The target was the glucose-subfamily IIA component of a PTS system from Eubacteriaceae.

Target sequence: MTAQTNRMFKKILKRKDFFSPMEGELMRIDQVEDEVFSTRSMGDGFAIDFNGVDVKAPTDGEVIMAFPTGHAIGIKNDNMEYLIHIGMDTVELEGEGFELCVAQGDRIKQGDVIVKVDKEKILEKGKSLKSPIVFLTGEKIEVLSVGRYVKCMEKNIIKIK

Starting minibinder: DEEVERFRELLRRSPPKAWDRILIVFLILLDPRTVVEVFRQIVDENEELGASRRELREALRLVYEDAERR

Every structure and outcome here was computed, not measured in an assay.

## Mutant 1

The mutant combining D20->W, R21->K and V25->I, all in binder helix 2, was predicted to perform worse than the starting design. Originally, D20 had rested on target V91 and V25 on target M42, while R21 had formed salt bridges with target D34 and D89 and packed against D34, V36, F37 and M42. Lysine keeps the charge but lacks arginine's broad, flat tip, which may have mattered. The mutant could not be placed reliably, however, so the cause stayed open.

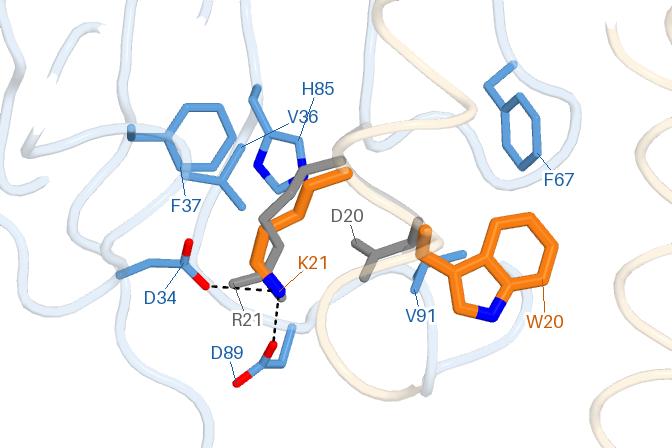
R21->K and D20->W near target D34, F37, D89 and V91, with old side chains gray, new ones orange and target residues blue. Each close-up shows one of several predicted models, with close polar atoms joined by dashes; a bond that most other predictions lack is treated as absent in the text.

## Mutant 2

Together, S14->D, K17->H and L27->I made the binder far less sticky in the model than the starting design. S14, in a loop, had only grazed target V36, and K17 had grazed target D89. L27, in helix 2, had packed on target F67. Adding negative charge near an acidic surface could have hurt, as could reshaping a hydrophobic contact, but no dependable complex emerged to distinguish these explanations.

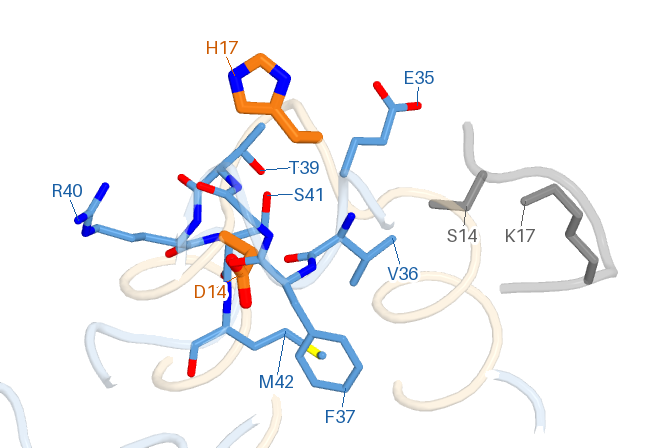
K17->H and S14->D, laid onto the earlier design's pose, near target E35, V36, S41 and M42.

## Mutant 3

Built from the starting design, the L62->Y mutant was computed to be neither a stronger nor a weaker binder. In helix 4, tyrosine packed on target P68 just as leucine had. Binder R54 gained a salt bridge with target E94, while binder V63 lost contact with P68. The larger ring apparently fitted without adding much, and the substitution was not kept.

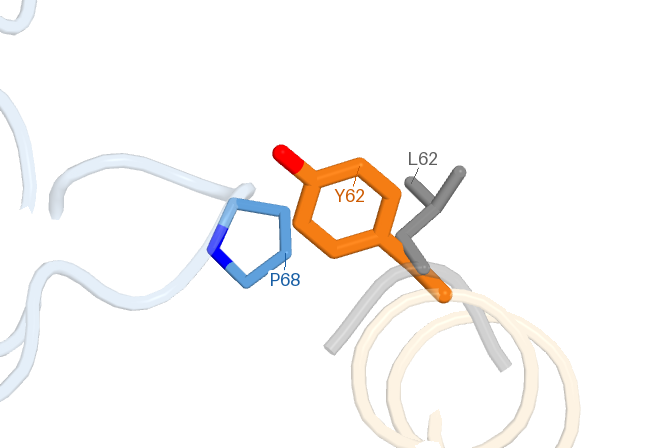
L62->Y beside target P68.

## Mutant 4

D66->Y seemed to help predicted binding. The aspartate in helix 4 had made no lasting target contact, whereas tyrosine packed on target M65 and hydrogen-bonded to target Q104. Its ring can cover a hydrophobic side chain while its hydroxyl reaches a polar partner, which probably explained the gain. Nearby, binder L62 picked up target F67, although binder A59 and V63 lost contacts. This mutant became the working design.

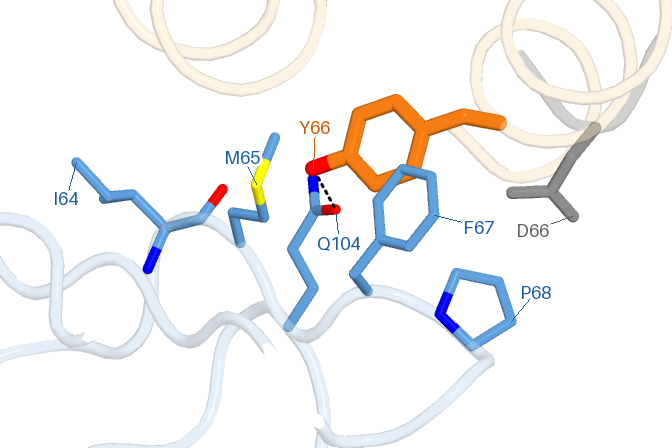
D66->Y, with the old binder laid onto the new pose, near target I64, M65, F67, P68 and Q104.

## Mutant 5

P32->A and E58->M were evaluated together, and the computed call was favorable. Position 32, in helix 3, had no stable target contact before or after. In helix 4, M58 brushed target V91, E92 and E94, where glutamate had made no persistent contact. Binder R61 gained a salt bridge to E94, L62 reached V91, and Y66 reached target F67. Removing a negative charge near two target glutamates may have helped, as may replacing a helical proline. Both substitutions entered the working design.

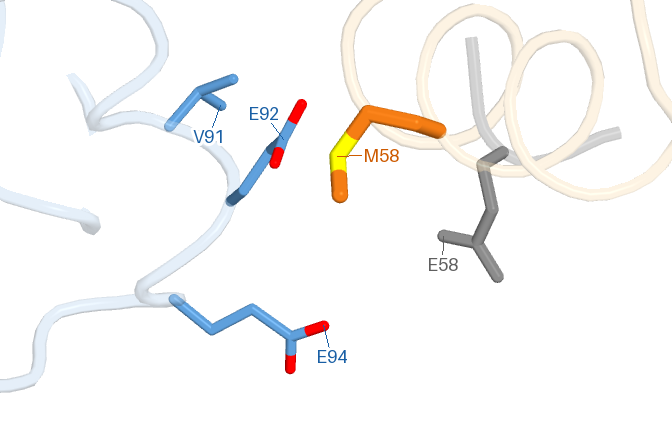
E58->M beside target V91, E92 and E94.

## Mutant 6

After I28->V and L62->T, the binder was expected to show a large loss in affinity relative to the working design. In helix 2, V28 kept isoleucine's contacts with target M65 and L136 and added I64. T62 held target F67 but no longer reached V91, and the R61 salt bridge and the Y66 contact with F67 disappeared. Two smaller side chains plausibly loosened the packing, though their shares could not be separated.

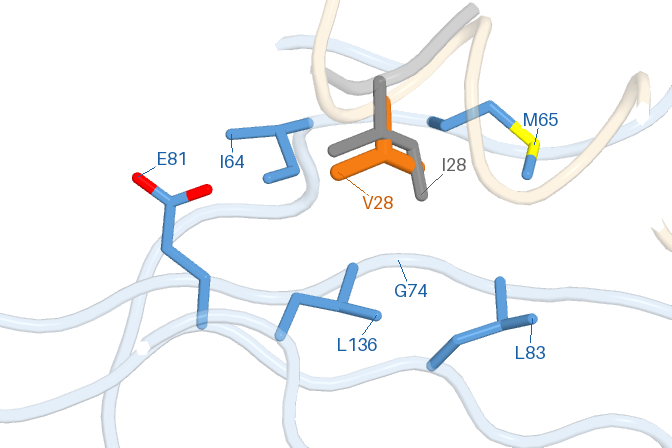
I28->V among target I64, M65, L83 and L136.

## Mutant 7

The mutant carrying R21->Y, V25->I and I28->L was predicted to perform far worse than the working design, and its pose was uncertain. Tyrosine could not supply R21's salt bridges to target D34 and D89. The other substitutions reshaped side chains that had packed on target M42 (position 25) and on M65 and L136 (position 28). Lost charge pairing was a reasonable suspect, but an unproven one.

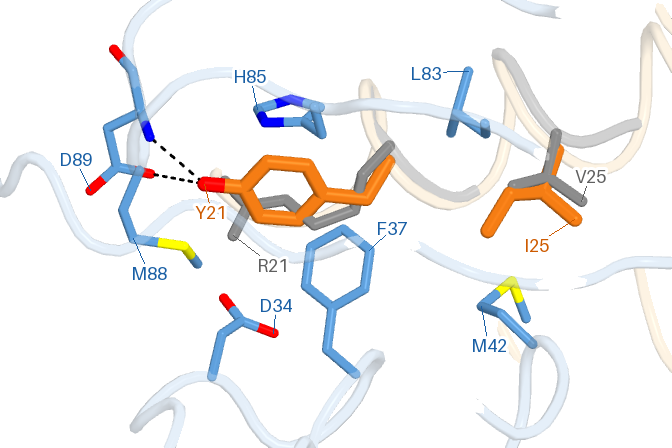
R21->Y and V25->I near target D34, F37, M42 and D89.

## Mutant 8

R70->Q rendered the modelled binder stickier than the working design. The arginine at the binder's C-terminus had only skimmed target I64 and Q104, whereas glutamine hydrogen-bonded to Q104. A shorter, neutral amide probably suited this partner better. Binder I28 also gained packing on target I64 and L83, and Y66 on P68, while L62 let go of V91. The substitution was carried forward.

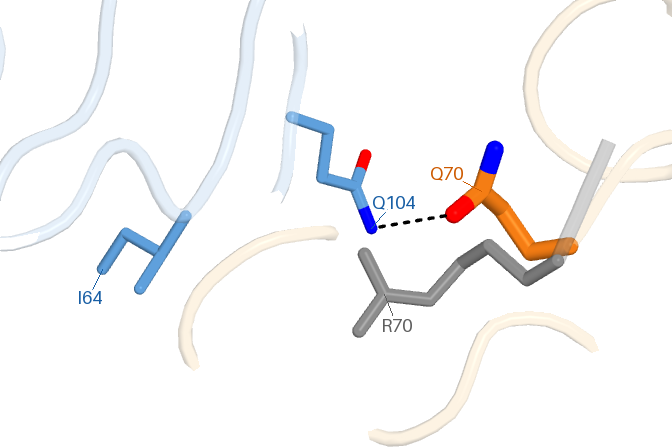
R70->Q beside target I64 and Q104.

## Mutant 9

Adding E37->D, E55->Y and L62->Y to the working design gave a stronger predicted binder. Position 37, in helix 3, remained without a regular target contact. In helix 4, E55 had barely reached target E92, but Y55 packed on both V91 and E92. Y62 kept leucine's contact with target F67, added T69 and E94, and hydrogen-bonded to E94. Binder M58 settled on V91, E65 reached target P68, and Y66 hydrogen-bonded to the backbone of target I64.

Tyrosines plausibly suited this mix of hydrophobic and acidic groups. Since L62->Y alone had been neutral earlier, either the other substitutions supplied the gain or its value depended on its new neighbours. All three joined the working design.

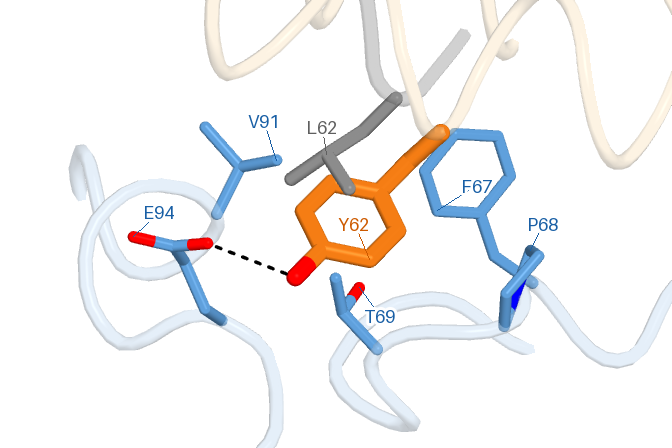
L62->Y near target F67, P68, T69, V91 and E94.

## Mutant 10

A18->R seemed to hurt predicted binding relative to the working design. Alanine, in helix 2, had only lightly touched target D34 and V36. Arginine packed on both and formed salt bridges with target D34 and E35, and binder R21 gained contact with V36. These contacts did not explain the loss. Exposed salt bridges may repay little of the cost of immobilizing a long side chain.

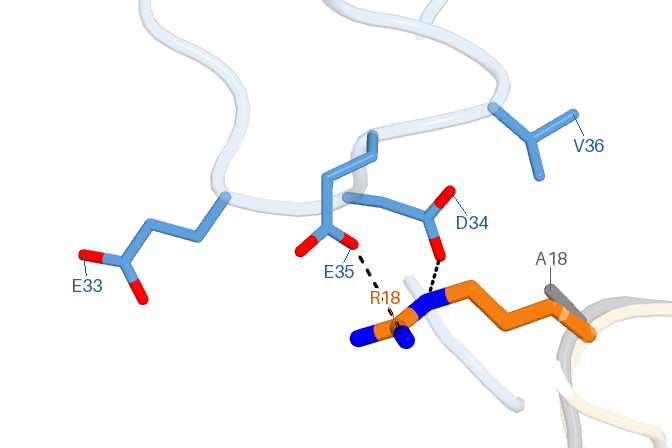
A18->R beside target E33, D34, E35 and V36.

## Mutant 11

For R21->H, the computed verdict against the working design was unfavorable. Histidine hydrogen-bonded to target D34 and packed on D34, F37 and H85, but gave up both salt bridges and the contact with target M42. Binder L27 gained target F67. This single substitution suggested that a shorter, mostly neutral side chain could not replace arginine between target D34 and D89.

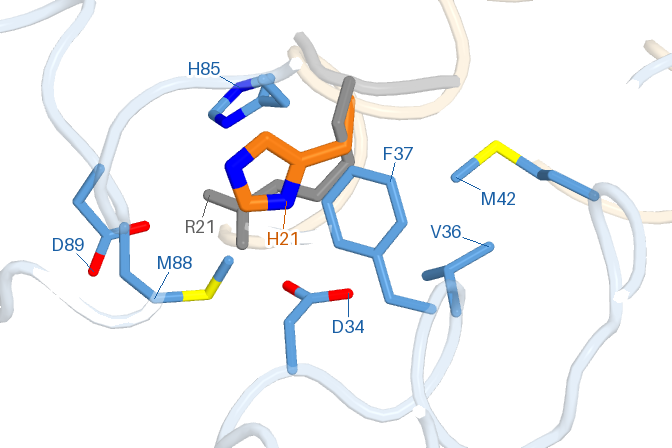
R21->H among target D34, F37, M42, H85 and D89.

## Mutant 12

With I28->R, Y55->F and E65->Q, predicted affinity fell far below that of the working design. I28 had sat against target M65, L83 and L136, a hydrophobic patch likely to be a poor home for a charge. Y55 had packed on target V91 and E92, and E65 on P68. Arginine was the most drastic change chemically, but without a trustworthy pose none could be singled out.

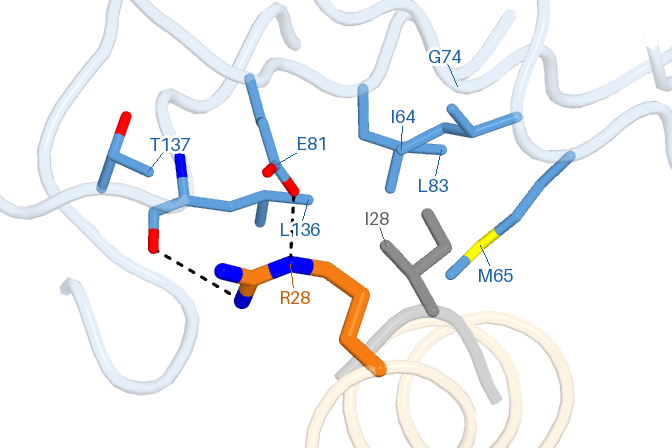
I28->R near target I64, M65, E81, L83 and L136.

## Mutant 13

The S14->N, Y55->H and Y62->E mutant performed far worse than the working design in the prediction. N14 grazed target V36 as serine had. H55 packed on and hydrogen-bonded to target E92 but lost V91. E62 kept target F67 and T69 but lost E94, which a second carboxylate would tend to repel. Binder L10, R21 and I24 also lost contacts. Giving up both tyrosines probably weakened helix 4's hold.

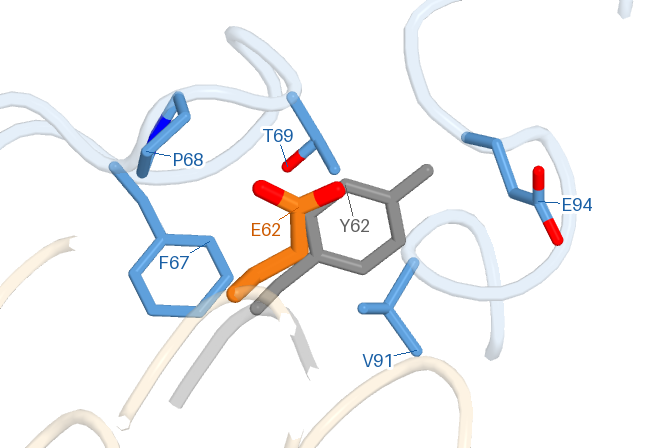
Y62->E near target F67, T69, V91 and E94.

## Mutant 14

D20->E left the modelled binder less sticky than the working design. Aspartate had packed on target V91 while lying close to the like-charged target D89. Glutamate kept V91, escaped that close approach and hydrogen-bonded to target H71 and H85. These apparent improvements did not account for the outcome, and the only contact lost elsewhere was binder L10 with target S41. Partly burying a carboxylate may have cost more than the new bonds returned.

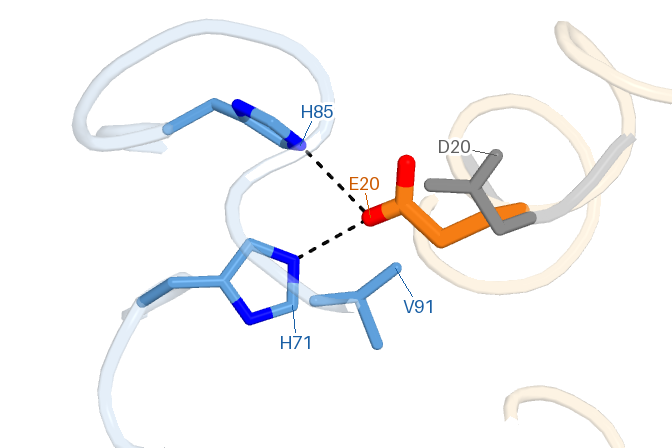
D20->E beside target H71, H85 and V91.

## Mutant 15

Pairing D20->E with V63->L produced a much weaker predicted binder than the working design. E20 again bonded to target H71 and H85. In helix 4, V63 had packed on target F67, but leucine hardly reached it. Helix 2 contacts also shifted, with R21 losing target M42 and I24 losing M65. Because D20->E alone had cost less, leucine probably added to the damage.

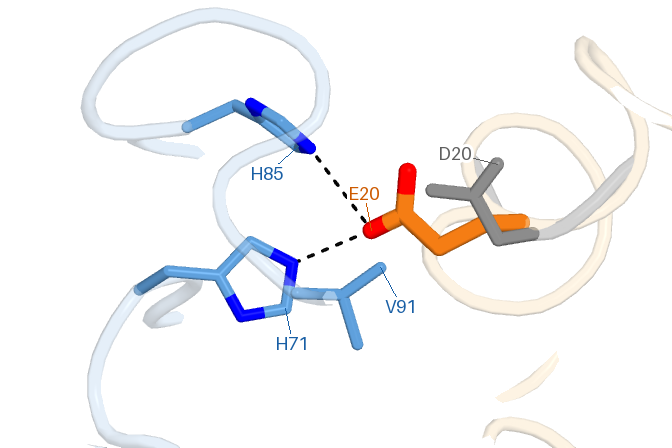
D20->E, in the double mutant, near target H71, H85 and V91.

## Mutant 16

L10->V, R21->I and V63->I together appeared to hurt predicted binding badly relative to the working design. In helix 1, position 10 traded target S41 for M42. I21 packed on target D34, V36 and F37 but could form no salt bridges. I63 kept target F67, while binder Y66 lost it and E65 lost P68. The result fitted a need for arginine at 21, without isolating it.

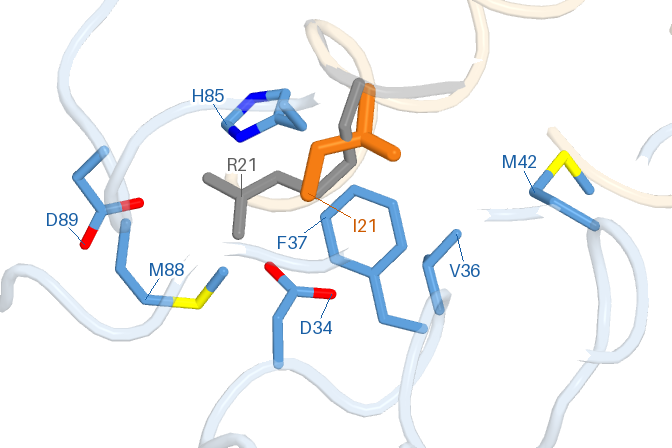
R21->I among target D34, V36, F37 and D89.

## Mutant 17

The computed call on D20->S, I24->V and Y55->D was strongly unfavorable against the working design. S20 kept target V91 and removed the charge beside D89. V24 kept target F67, A72 and L83 but lost M65. D55 exchanged tyrosine's packing for a negative charge near target E92, and binder M58 lost V91. Thinner packing and new repulsion probably outweighed any relief at position 20.

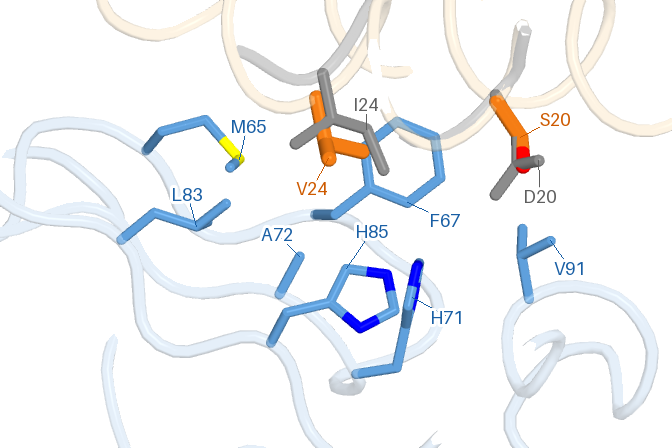
I24->V and D20->S near target M65, F67, A72, L83 and V91.

## Mutant 18

After I24->V alone, the binder was expected to have lower affinity than the working design. One methyl group smaller, valine again held target F67, A72 and L83 but missed M65. Binder L10, R21 and Y66 lost contacts, while L27, I28 and Y62 gained others. Isoleucine apparently filled this hydrophobic site better. The milder loss suggested that the other substitutions in mutant 17 had also contributed there.

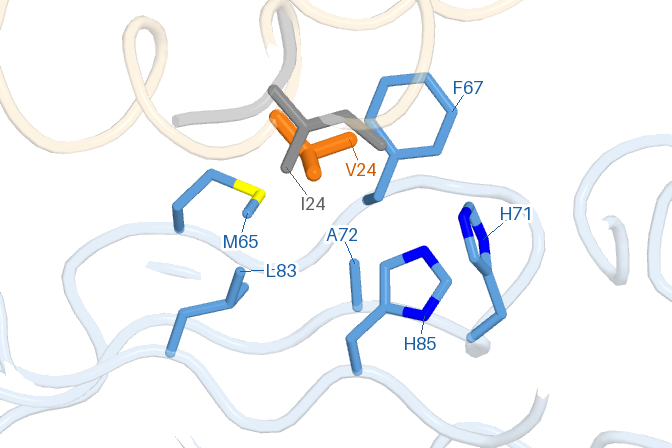
I24->V among target M65, F67, A72 and L83.

## The final design

The best design overall was mutant 9, which carried P32->A, E37->D, E55->Y, E58->M, L62->Y, D66->Y and R70->Q. It was predicted to bind far better than the starting design, with a confidently modelled interface.

Final sequence: DEEVERFRELLRRSPPKAWDRILIVFLILLDARTVVDVFRQIVDENEELGASRRYLRMALRYVYEYAERQ

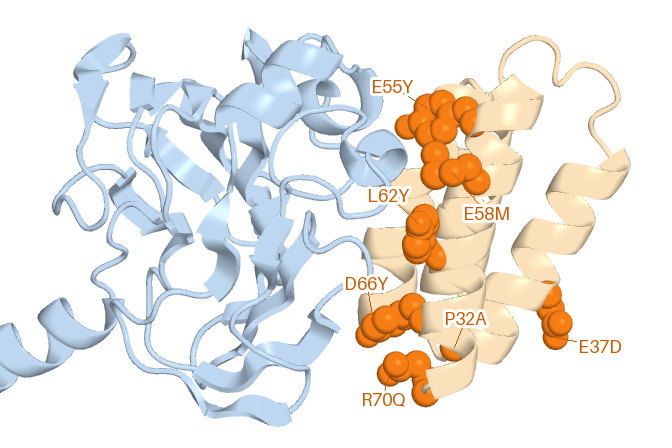
The final complex, with the target pale blue, the binder pale orange and side chains that differ from the start as orange spheres.

## What this target wants

On helix 2, the predictions favored arginine at 21, bridging target D34 and D89, and isoleucine at 24, filling the patch of target M65, F67, A72 and L83. Binder I22, V25, L27 and I28 extended the hydrophobic face, with substitutions at the last three tested only in combinations. Helix 1 held target S41 through R6, L10 and R13.

On helix 4 and the terminus, they favored side chains that combine packing with neutral hydrogen bonding. The clearest cases were Y66, covering target M65, F67 and P68 and bonding to Q104, and Q70, also bonding to Q104. Around target V91, E92 and E94, the preferred set was Y55, M58 and Y62, with R61 pairing with E94 and V63 resting on target F67.

The predictions disfavored replacing R21 or shrinking I24 and, less certainly, changing I28, putting leucine at 63, or placing acidic side chains at 55, 58 or 62. They also favored leaving A18 and D20 alone, since longer charged side chains there added salt bridges or hydrogen bonds yet lowered predicted binding.